Mutating a nanobody against a bacterial DUF2187 family protein

The target is a bacterial protein of the DUF2187 family, or possibly one domain of it. Its binding site is a patch of strands and the loops beside them. The binder is a 126-residue nanobody, numbered sequentially rather than by an antibody scheme.

Target sequence: EILIRREGTTMPEEQPTPPPPVEVGAIVKINAGEDKGEEAKVIAVYTNSVAVELNKMQKNGTLARTVLSHKEYSKK

Starting nanobody: QVQLQESGGGLVAAGGSLRLSCAASGNTFSRYDFGWYRQAPGKERELVASISTGGRTLYADSVKGRFTISRDNAKNTVYLAMASLKPEDTAVYYCAAVRPLYGDEPMDLARAYDYWGQGTQVTVSS

The two are predicted to dock like this:
Amino acid sequence: EILIRREGTTMPEEQPTPPPPVEVGAIVKINAGEDKGEEAKVIAVYTNSVAVELNKMQKNGTLARTVLSHKEYSKK
Amino acid sequence: QVQLQESGGGLVAAGGSLRLSCAASGNTFSRYDFGWYRQAPGKERELVASISTGGRTLYADSVKGRFTISRDNAKNTVYLAMASLKPEDTAVYYCAAVRPLYGDEPMDLARAYDYWGQGTQVTVSS
Repeated sequence: EILIRREGTTMPEEQPTPPPPVEVGAIVKINAGEDKGEEAKVIAVYTNSVAVELNKMQKNGTLARTVLSHKEYSKK
Repeated sequence: QVQLQESGGGLVAAGGSLRLSCAASGNTFSRYDFGWYRQAPGKERELVASISTGGRTLYADSVKGRFTISRDNAKNTVYLAMASLKPEDTAVYYCAAVRPLYGDEPMDLARAYDYWGQGTQVTVSS
């Protein structure tokens, strides 16, 4: 590039997939929302968020799931 | 980043069929998970179907056996084929997308999706 990829007419090339901030199966602590303070298991990782499964049973007999931004949890 | 545009909605008689399309802009379509959601007046948005990058699918119980989600990576398009339509299928249908970094399960939580289309109306007359 030499420096000047700023041509404006160059279409952005898709960046390589960034390393995931956590892995599926990791246990995280929830830092926001109604489940603040709970631990949860990561079941999927997306660019801006994770889906997690809590160890609490819902009325329909499945474990509760929620989505957290990467700022809304911490690794354990 | 992706932009989504739904098409193919309209008025159809009960028992009929319709195919919705979701065109995605961008050159990384194949790396996205997609979902179809619907919302009828006065109801919460609900999952209809989702499809992962690997082609794994998930369907709401109310549409299993009648609806089929598919994707065509060459055309950057996701489809929802709807058959045996019922008046209760009447809703605005939305296409949604999110890019997975890890995991290959279709996503059933609307909050996971970062990108949404504007919706297309499906009306099923009795």

All structures here are predicted, and every verdict on binding is computed from them rather than measured.

The starting nanobody grips through its CDR3 loop. Its V98, P100, L101, M107 and A112 gather around target Y46, while the backbones of R99, L101 and Y102 hydrogen bond to those of target T47 and V45. Binder L109 lies across target R65, T66 and V67, and binder D114 hydrogen bonds to target N48. Each round mutates the running best, which is replaced only when a variant ranks higher.

In round 1, making R111->Y in CDR3 is predicted to give poorer binding. The arginine rests against target V67, whereas the tyrosine variant has no reliably modeled complex. A rigid aromatic ring may be harder to accommodate here, but there are no new contacts to check that against.

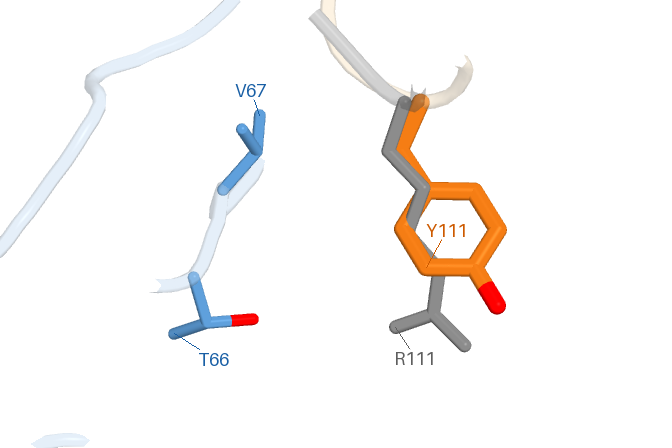
R111->Y near target T66 and V67, with the old side chain gray, the new one orange and target residues blue. Each close-up shows one of several predicted models, with close polar atoms joined by dashes; only those that persist from model to model count as bonds in the text.

Round 2, T28->I in CDR1, is likely a wash for predicted binding. Threonine has no lasting contact with the target, while isoleucine reaches target E13 in a shifted pose. A hydrophobic side chain presumably gains little from an acidic neighbor, and the starting design stays.

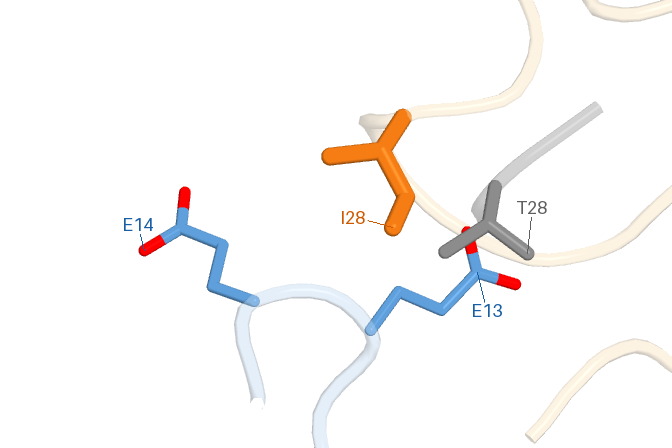
T28->I with target E13 and E14.

In round 3, the modeled complex suggests that P100->L in CDR3 tightens binding. Both residues sit against target Y46, but leucine may cover the ring better or give the backbone more freedom. Binder E105 also gains a salt bridge with target R65, while binder A112 leaves Y46. L100 is carried forward.

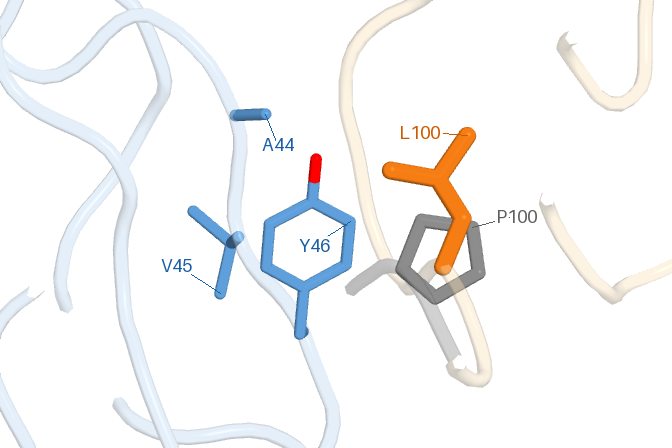
P100->L with target A44, V45 and Y46.

Round 4, E105->F in CDR3, appears inconsequential for computed binding. Phenylalanine trades the salt bridge with target R65 for packing against I43 and R65. The pose moves, binder D108 takes over the salt bridge, and binder D33 hydrogen bonds to target Y46. These gains plausibly offset the loss, and E105 stays.

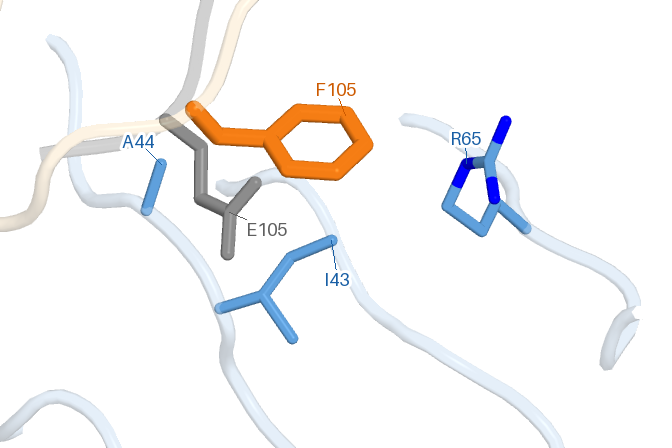
E105->F with target I43, A44 and R65.

If T28->N is made, as in round 5, predicted binding is comparable. Unlike threonine, the asparagine hydrogen bonds to target E14. Such a bond may merely replace one with water, and the running best is unchanged.

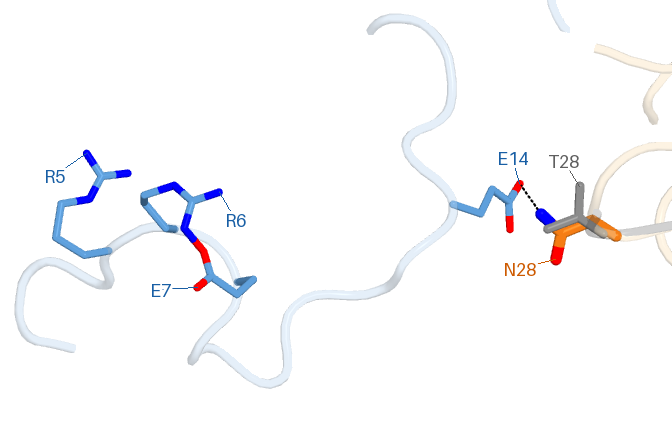
T28->N with target R5, R6, E7 and E14.

Round 6, Y102->E in CDR3, is predicted to be a large improvement. Glutamate keeps tyrosine's packing and backbone hydrogen bond with target V45. In a shifted pose it also lies along target E23 and V24 and hydrogen bonds to the V24 backbone, while binder L101 settles against target P20. A carboxylate is a good acceptor for a backbone NH, which may anchor the loop despite the like charge of E23. The running best now carries P100->L + Y102->E.

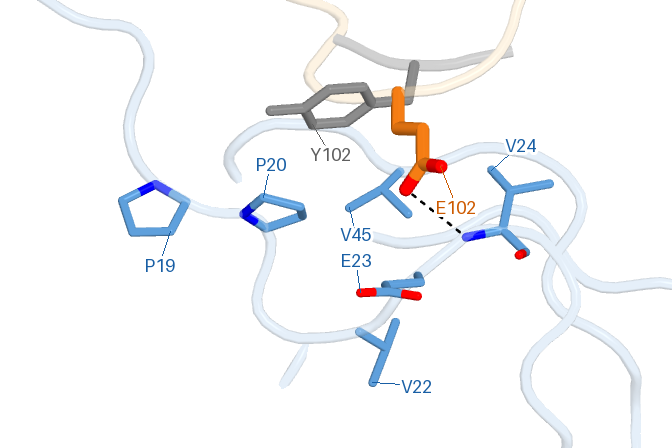
Y102->E with target P20, V22, E23, V24 and V45.

In round 7, the model suggests that R111->D leaves binding about the same. In the running best, this arginine touches target V67, hydrogen bonds to its backbone and forms a salt bridge with target E72. Aspartate, in an altered pose, keeps only the V67 packing. The positive charge therefore seems dispensable, though R111 is retained.

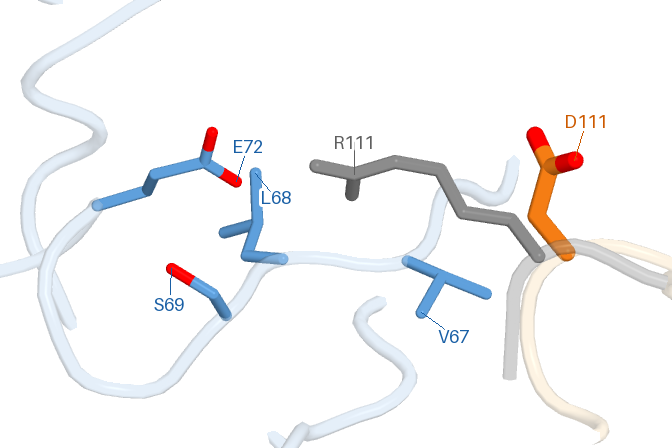
R111->D with target V67, L68, S69 and E72.

Round 8, D114->S in CDR3, appears severely detrimental to predicted binding. Aspartate hydrogen bonds to target N48, and with serine the nanobody cannot be placed with any certainty. Being shorter and uncharged, serine may be unable to sustain that bond. D114 stays.

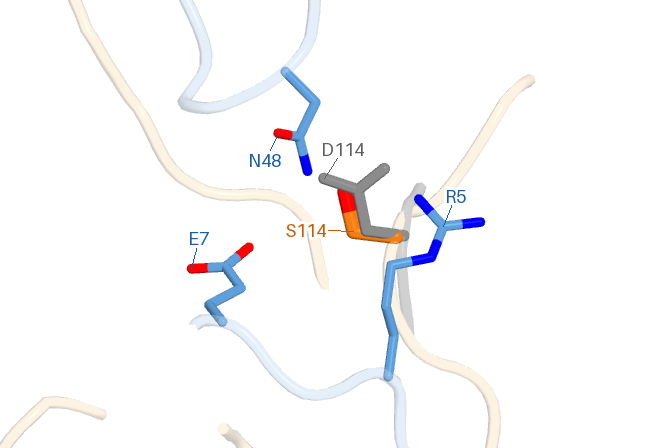
D114->S laid onto the earlier design's pose, with target R5, E7 and N48.

With R99->Y in CDR3, round 9, binding is expected to be comparable. The backbone hydrogen bond with target T47 survives a change of pose, and tyrosine adds a contact with target P16. This position seems to work mainly through its backbone, and the arginine is kept.

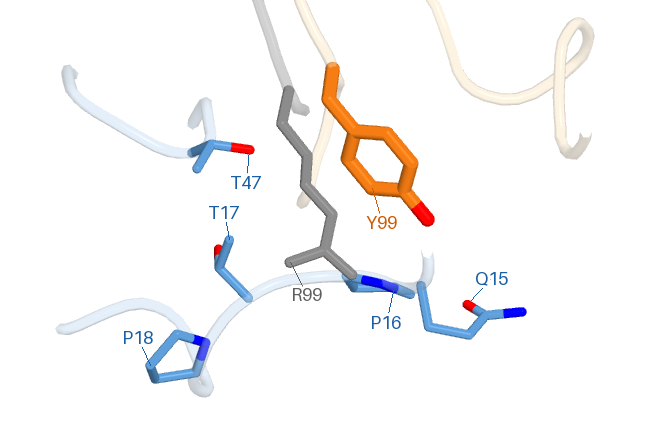
R99->Y with target Q15, P16, T17, P18 and T47.

Round 10, T28->A, is a wash in the prediction. Neither residue holds on to the target, although neighboring binder N27 gains a hydrogen bond to the backbone of target E13. With hydrophobic, polar and small replacements all neutral, position 28 looks peripheral.

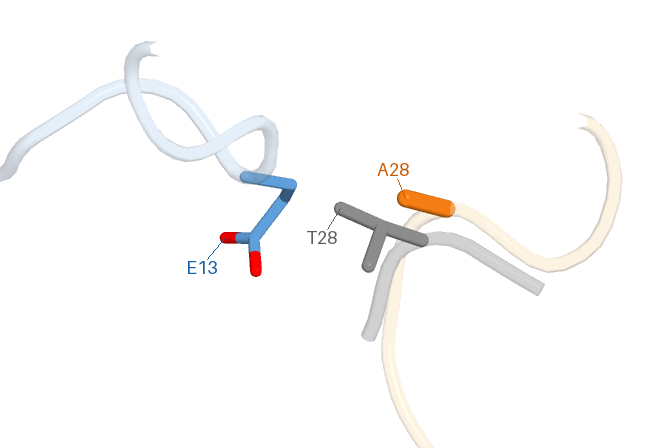
T28->A with target E13.

In round 11, the modeled complex suggests that Y115->F in CDR3 does not change binding. The pose shifts, but neither ring makes a persistent target contact, so the lost hydroxyl probably has no job at the interface. Y115 remains.

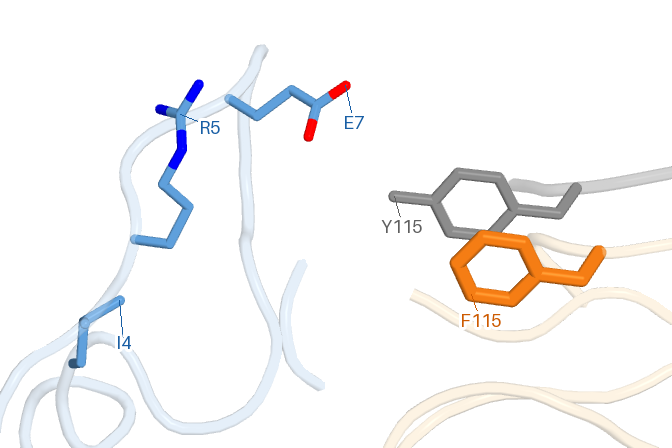
Y115->F with target I4, R5 and E7.

Round 12, N27->T in CDR1, appears to make no difference to modeled binding. One small polar residue replaces another, and although the pose changes, neither engages the target consistently. The running best stands.

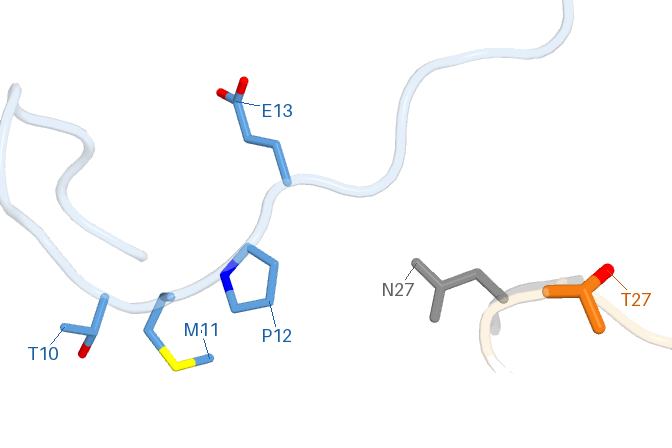
N27->T with target T10, M11, P12 and E13.

If L101->K is made in CDR3, as in round 13, predicted binding is far poorer. Leucine nestles among target P20, V45, Y46 and T47, with its backbone hydrogen bonded to V45. The lysine variant yields no trustworthy complex. Burying a charge in this largely nonpolar niche would be costly, which is the likely explanation. L101 stays.

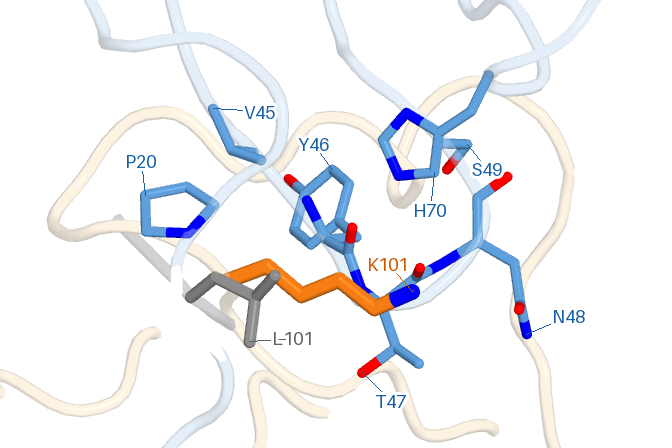
L101->K laid onto the earlier design's pose, with target P20, V45, Y46 and T47.

Round 14, R111->P, is a predicted setback. Arginine's contacts with target V67 and E72 give way to proline against target Y46, and the interface rearranges. Binder D33 and E105 engage Y46 and binder D104 pairs its backbone with target I43, but binder M107 leaves Y46 and binder A112 leaves V67. Since aspartate is tolerated here and tyrosine is not, the trouble may be rigid rings rather than lost charge. The mutation is dropped.

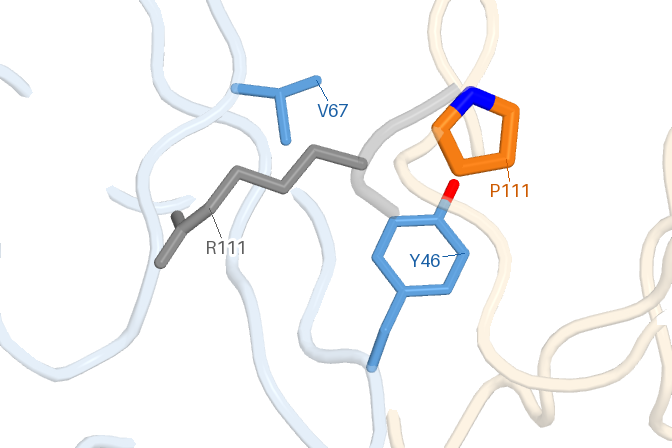
R111->P with target Y46 and V67, the old binder laid onto the new pose.

In round 15, the model suggests that F29->W in CDR1 leaves binding much as it was. Phenylalanine has no regular target partner, while the larger tryptophan reaches target E14 and Q15 as the pose moves. These polar residues seem to offer the ring little, and F29 stays.

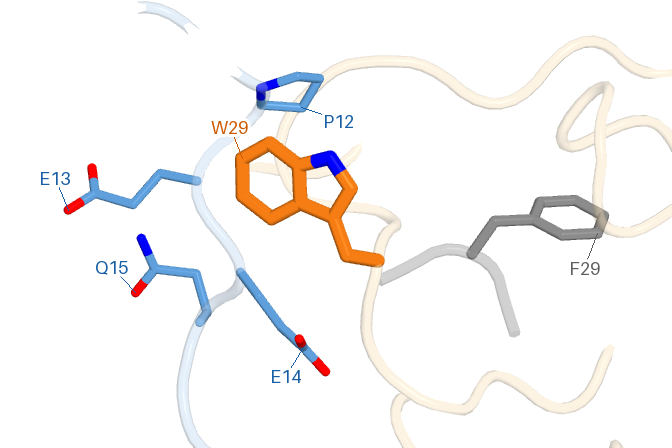
F29->W with target P12, E13, E14 and Q15, the old binder laid onto the new pose.

Round 16, D33->P in CDR1, appears strongly detrimental to computed binding. Aspartate only grazes target Y46, yet the proline variant has no dependable binding pose. So faint a contact does not explain the loss. Proline lacks a backbone NH and may distort the structure supporting CDR3. D33 is kept.

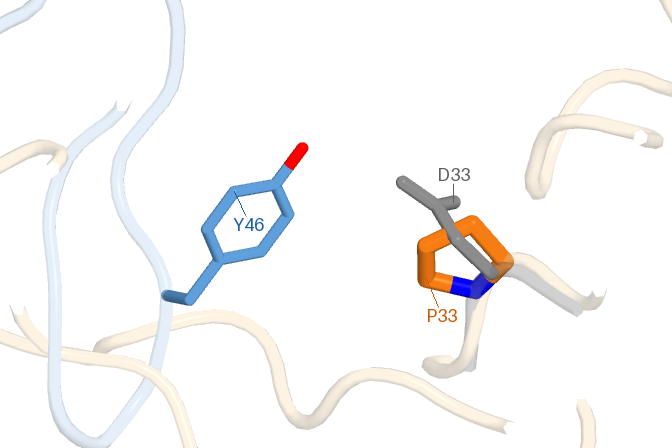
D33->P laid onto the earlier design's pose, with target Y46.

With S52->T in CDR2, round 17, binding is predicted to be better. Neither residue has a stable target contact, but the pose shifts and binder M107 moves from target Y46 to A51. The added methyl group may act indirectly on CDR3, though the contacts do not establish why this helps. T52 joins the running best.

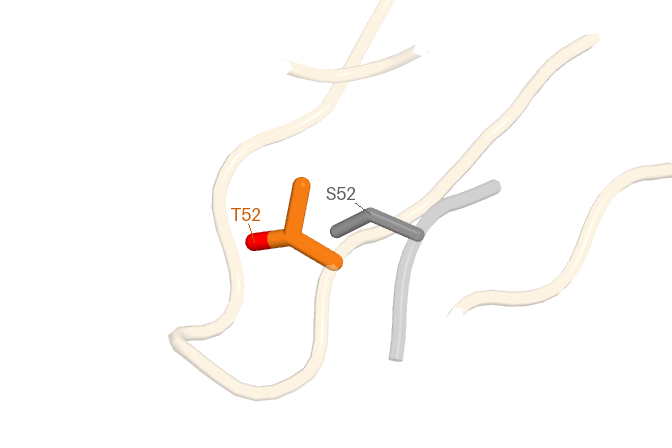
S52->T, with no target residue close enough to be drawn.

Round 18, D114->N, is expected to be a major setback. The aspartate bonds to target N48, whereas the asparagine variant gives no convincing complex. Asparagine is almost the same size and can still hydrogen bond, so this result and the serine one point to the charged carboxylate itself. D114 is retained.

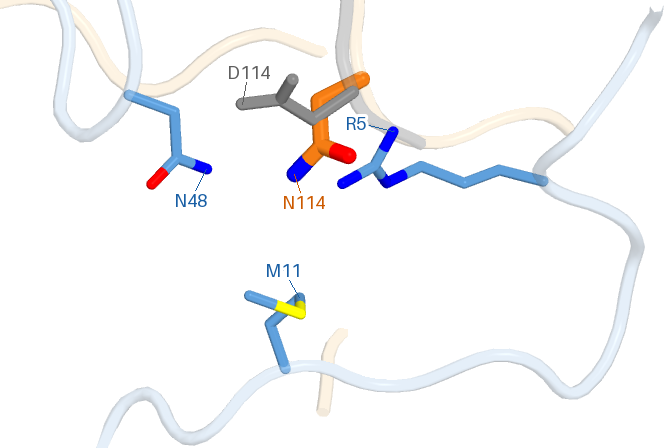
D114->N laid onto the earlier design's pose, with target R5, M11 and N48.

In round 19, the modeled complex suggests that M107->L in CDR3 does not change binding. Methionine rests on target A51, and leucine touches both A51 and Y46, with binder R111 again forming its salt bridge to target E72. Either hydrophobic side chain seems adequate, and M107 stays.

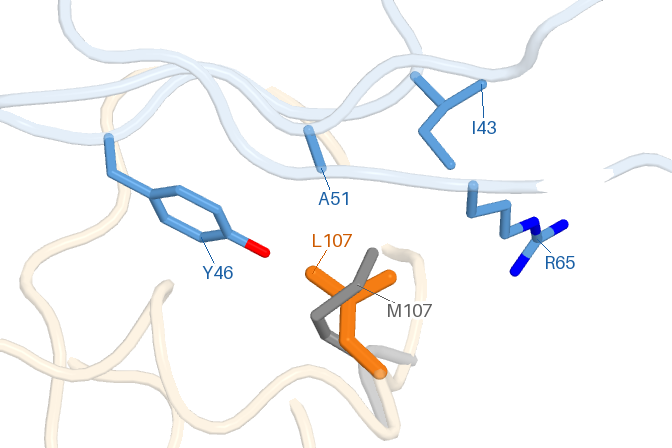
M107->L with target I43, Y46, A51 and R65.

The overall best design is P100->L + Y102->E + S52->T. It is predicted to bind far better than the starting nanobody, with a confidently modeled interface.

Final nanobody: QVQLQESGGGLVAAGGSLRLSCAASGNTFSRYDFGWYRQAPGKERELVASITTGGRTLYADSVKGRFTISRDNAKNTVYLAMASLKPEDTAVYYCAAVRLLEGDEPMDLARAYDYWGQGTQVTVSS

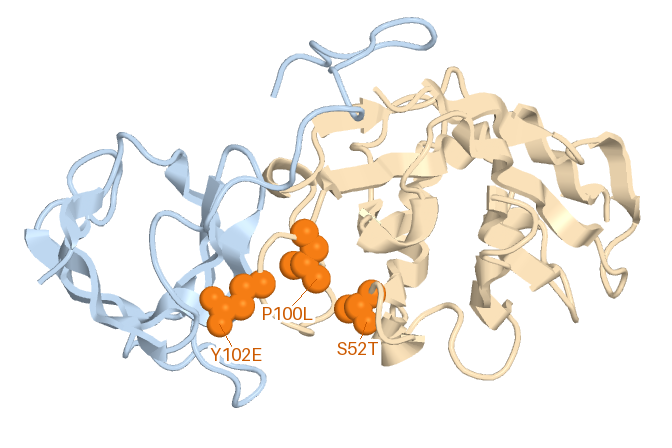
The whole final complex, with the target pale blue, the binder pale orange and the side chains that differ from the start as orange spheres.

Against this target, the predictions favor a CDR3 that hydrogen bonds to the backbone at target V45 and T47 and surrounds target Y46 with nonpolar side chains: binder V98, leucine rather than proline at 100, and leucine at 101. On either side of this core they favor acidic residues, with binder E102 reaching the target V24 backbone and binder D114 meeting target N48. Binder L109 covers target R65 through V67, although it is never varied. Methionine or leucine serves at binder 107, and threonine is preferred to serine at 52, apparently indirectly.

The models are indifferent to the replacements tried at binder 27 to 29, 99, 105 and 115, so an extra contact there is not enough by itself. They argue against lysine at 101, loss of the carboxylate at 114, proline at 33, and tyrosine or proline at 111.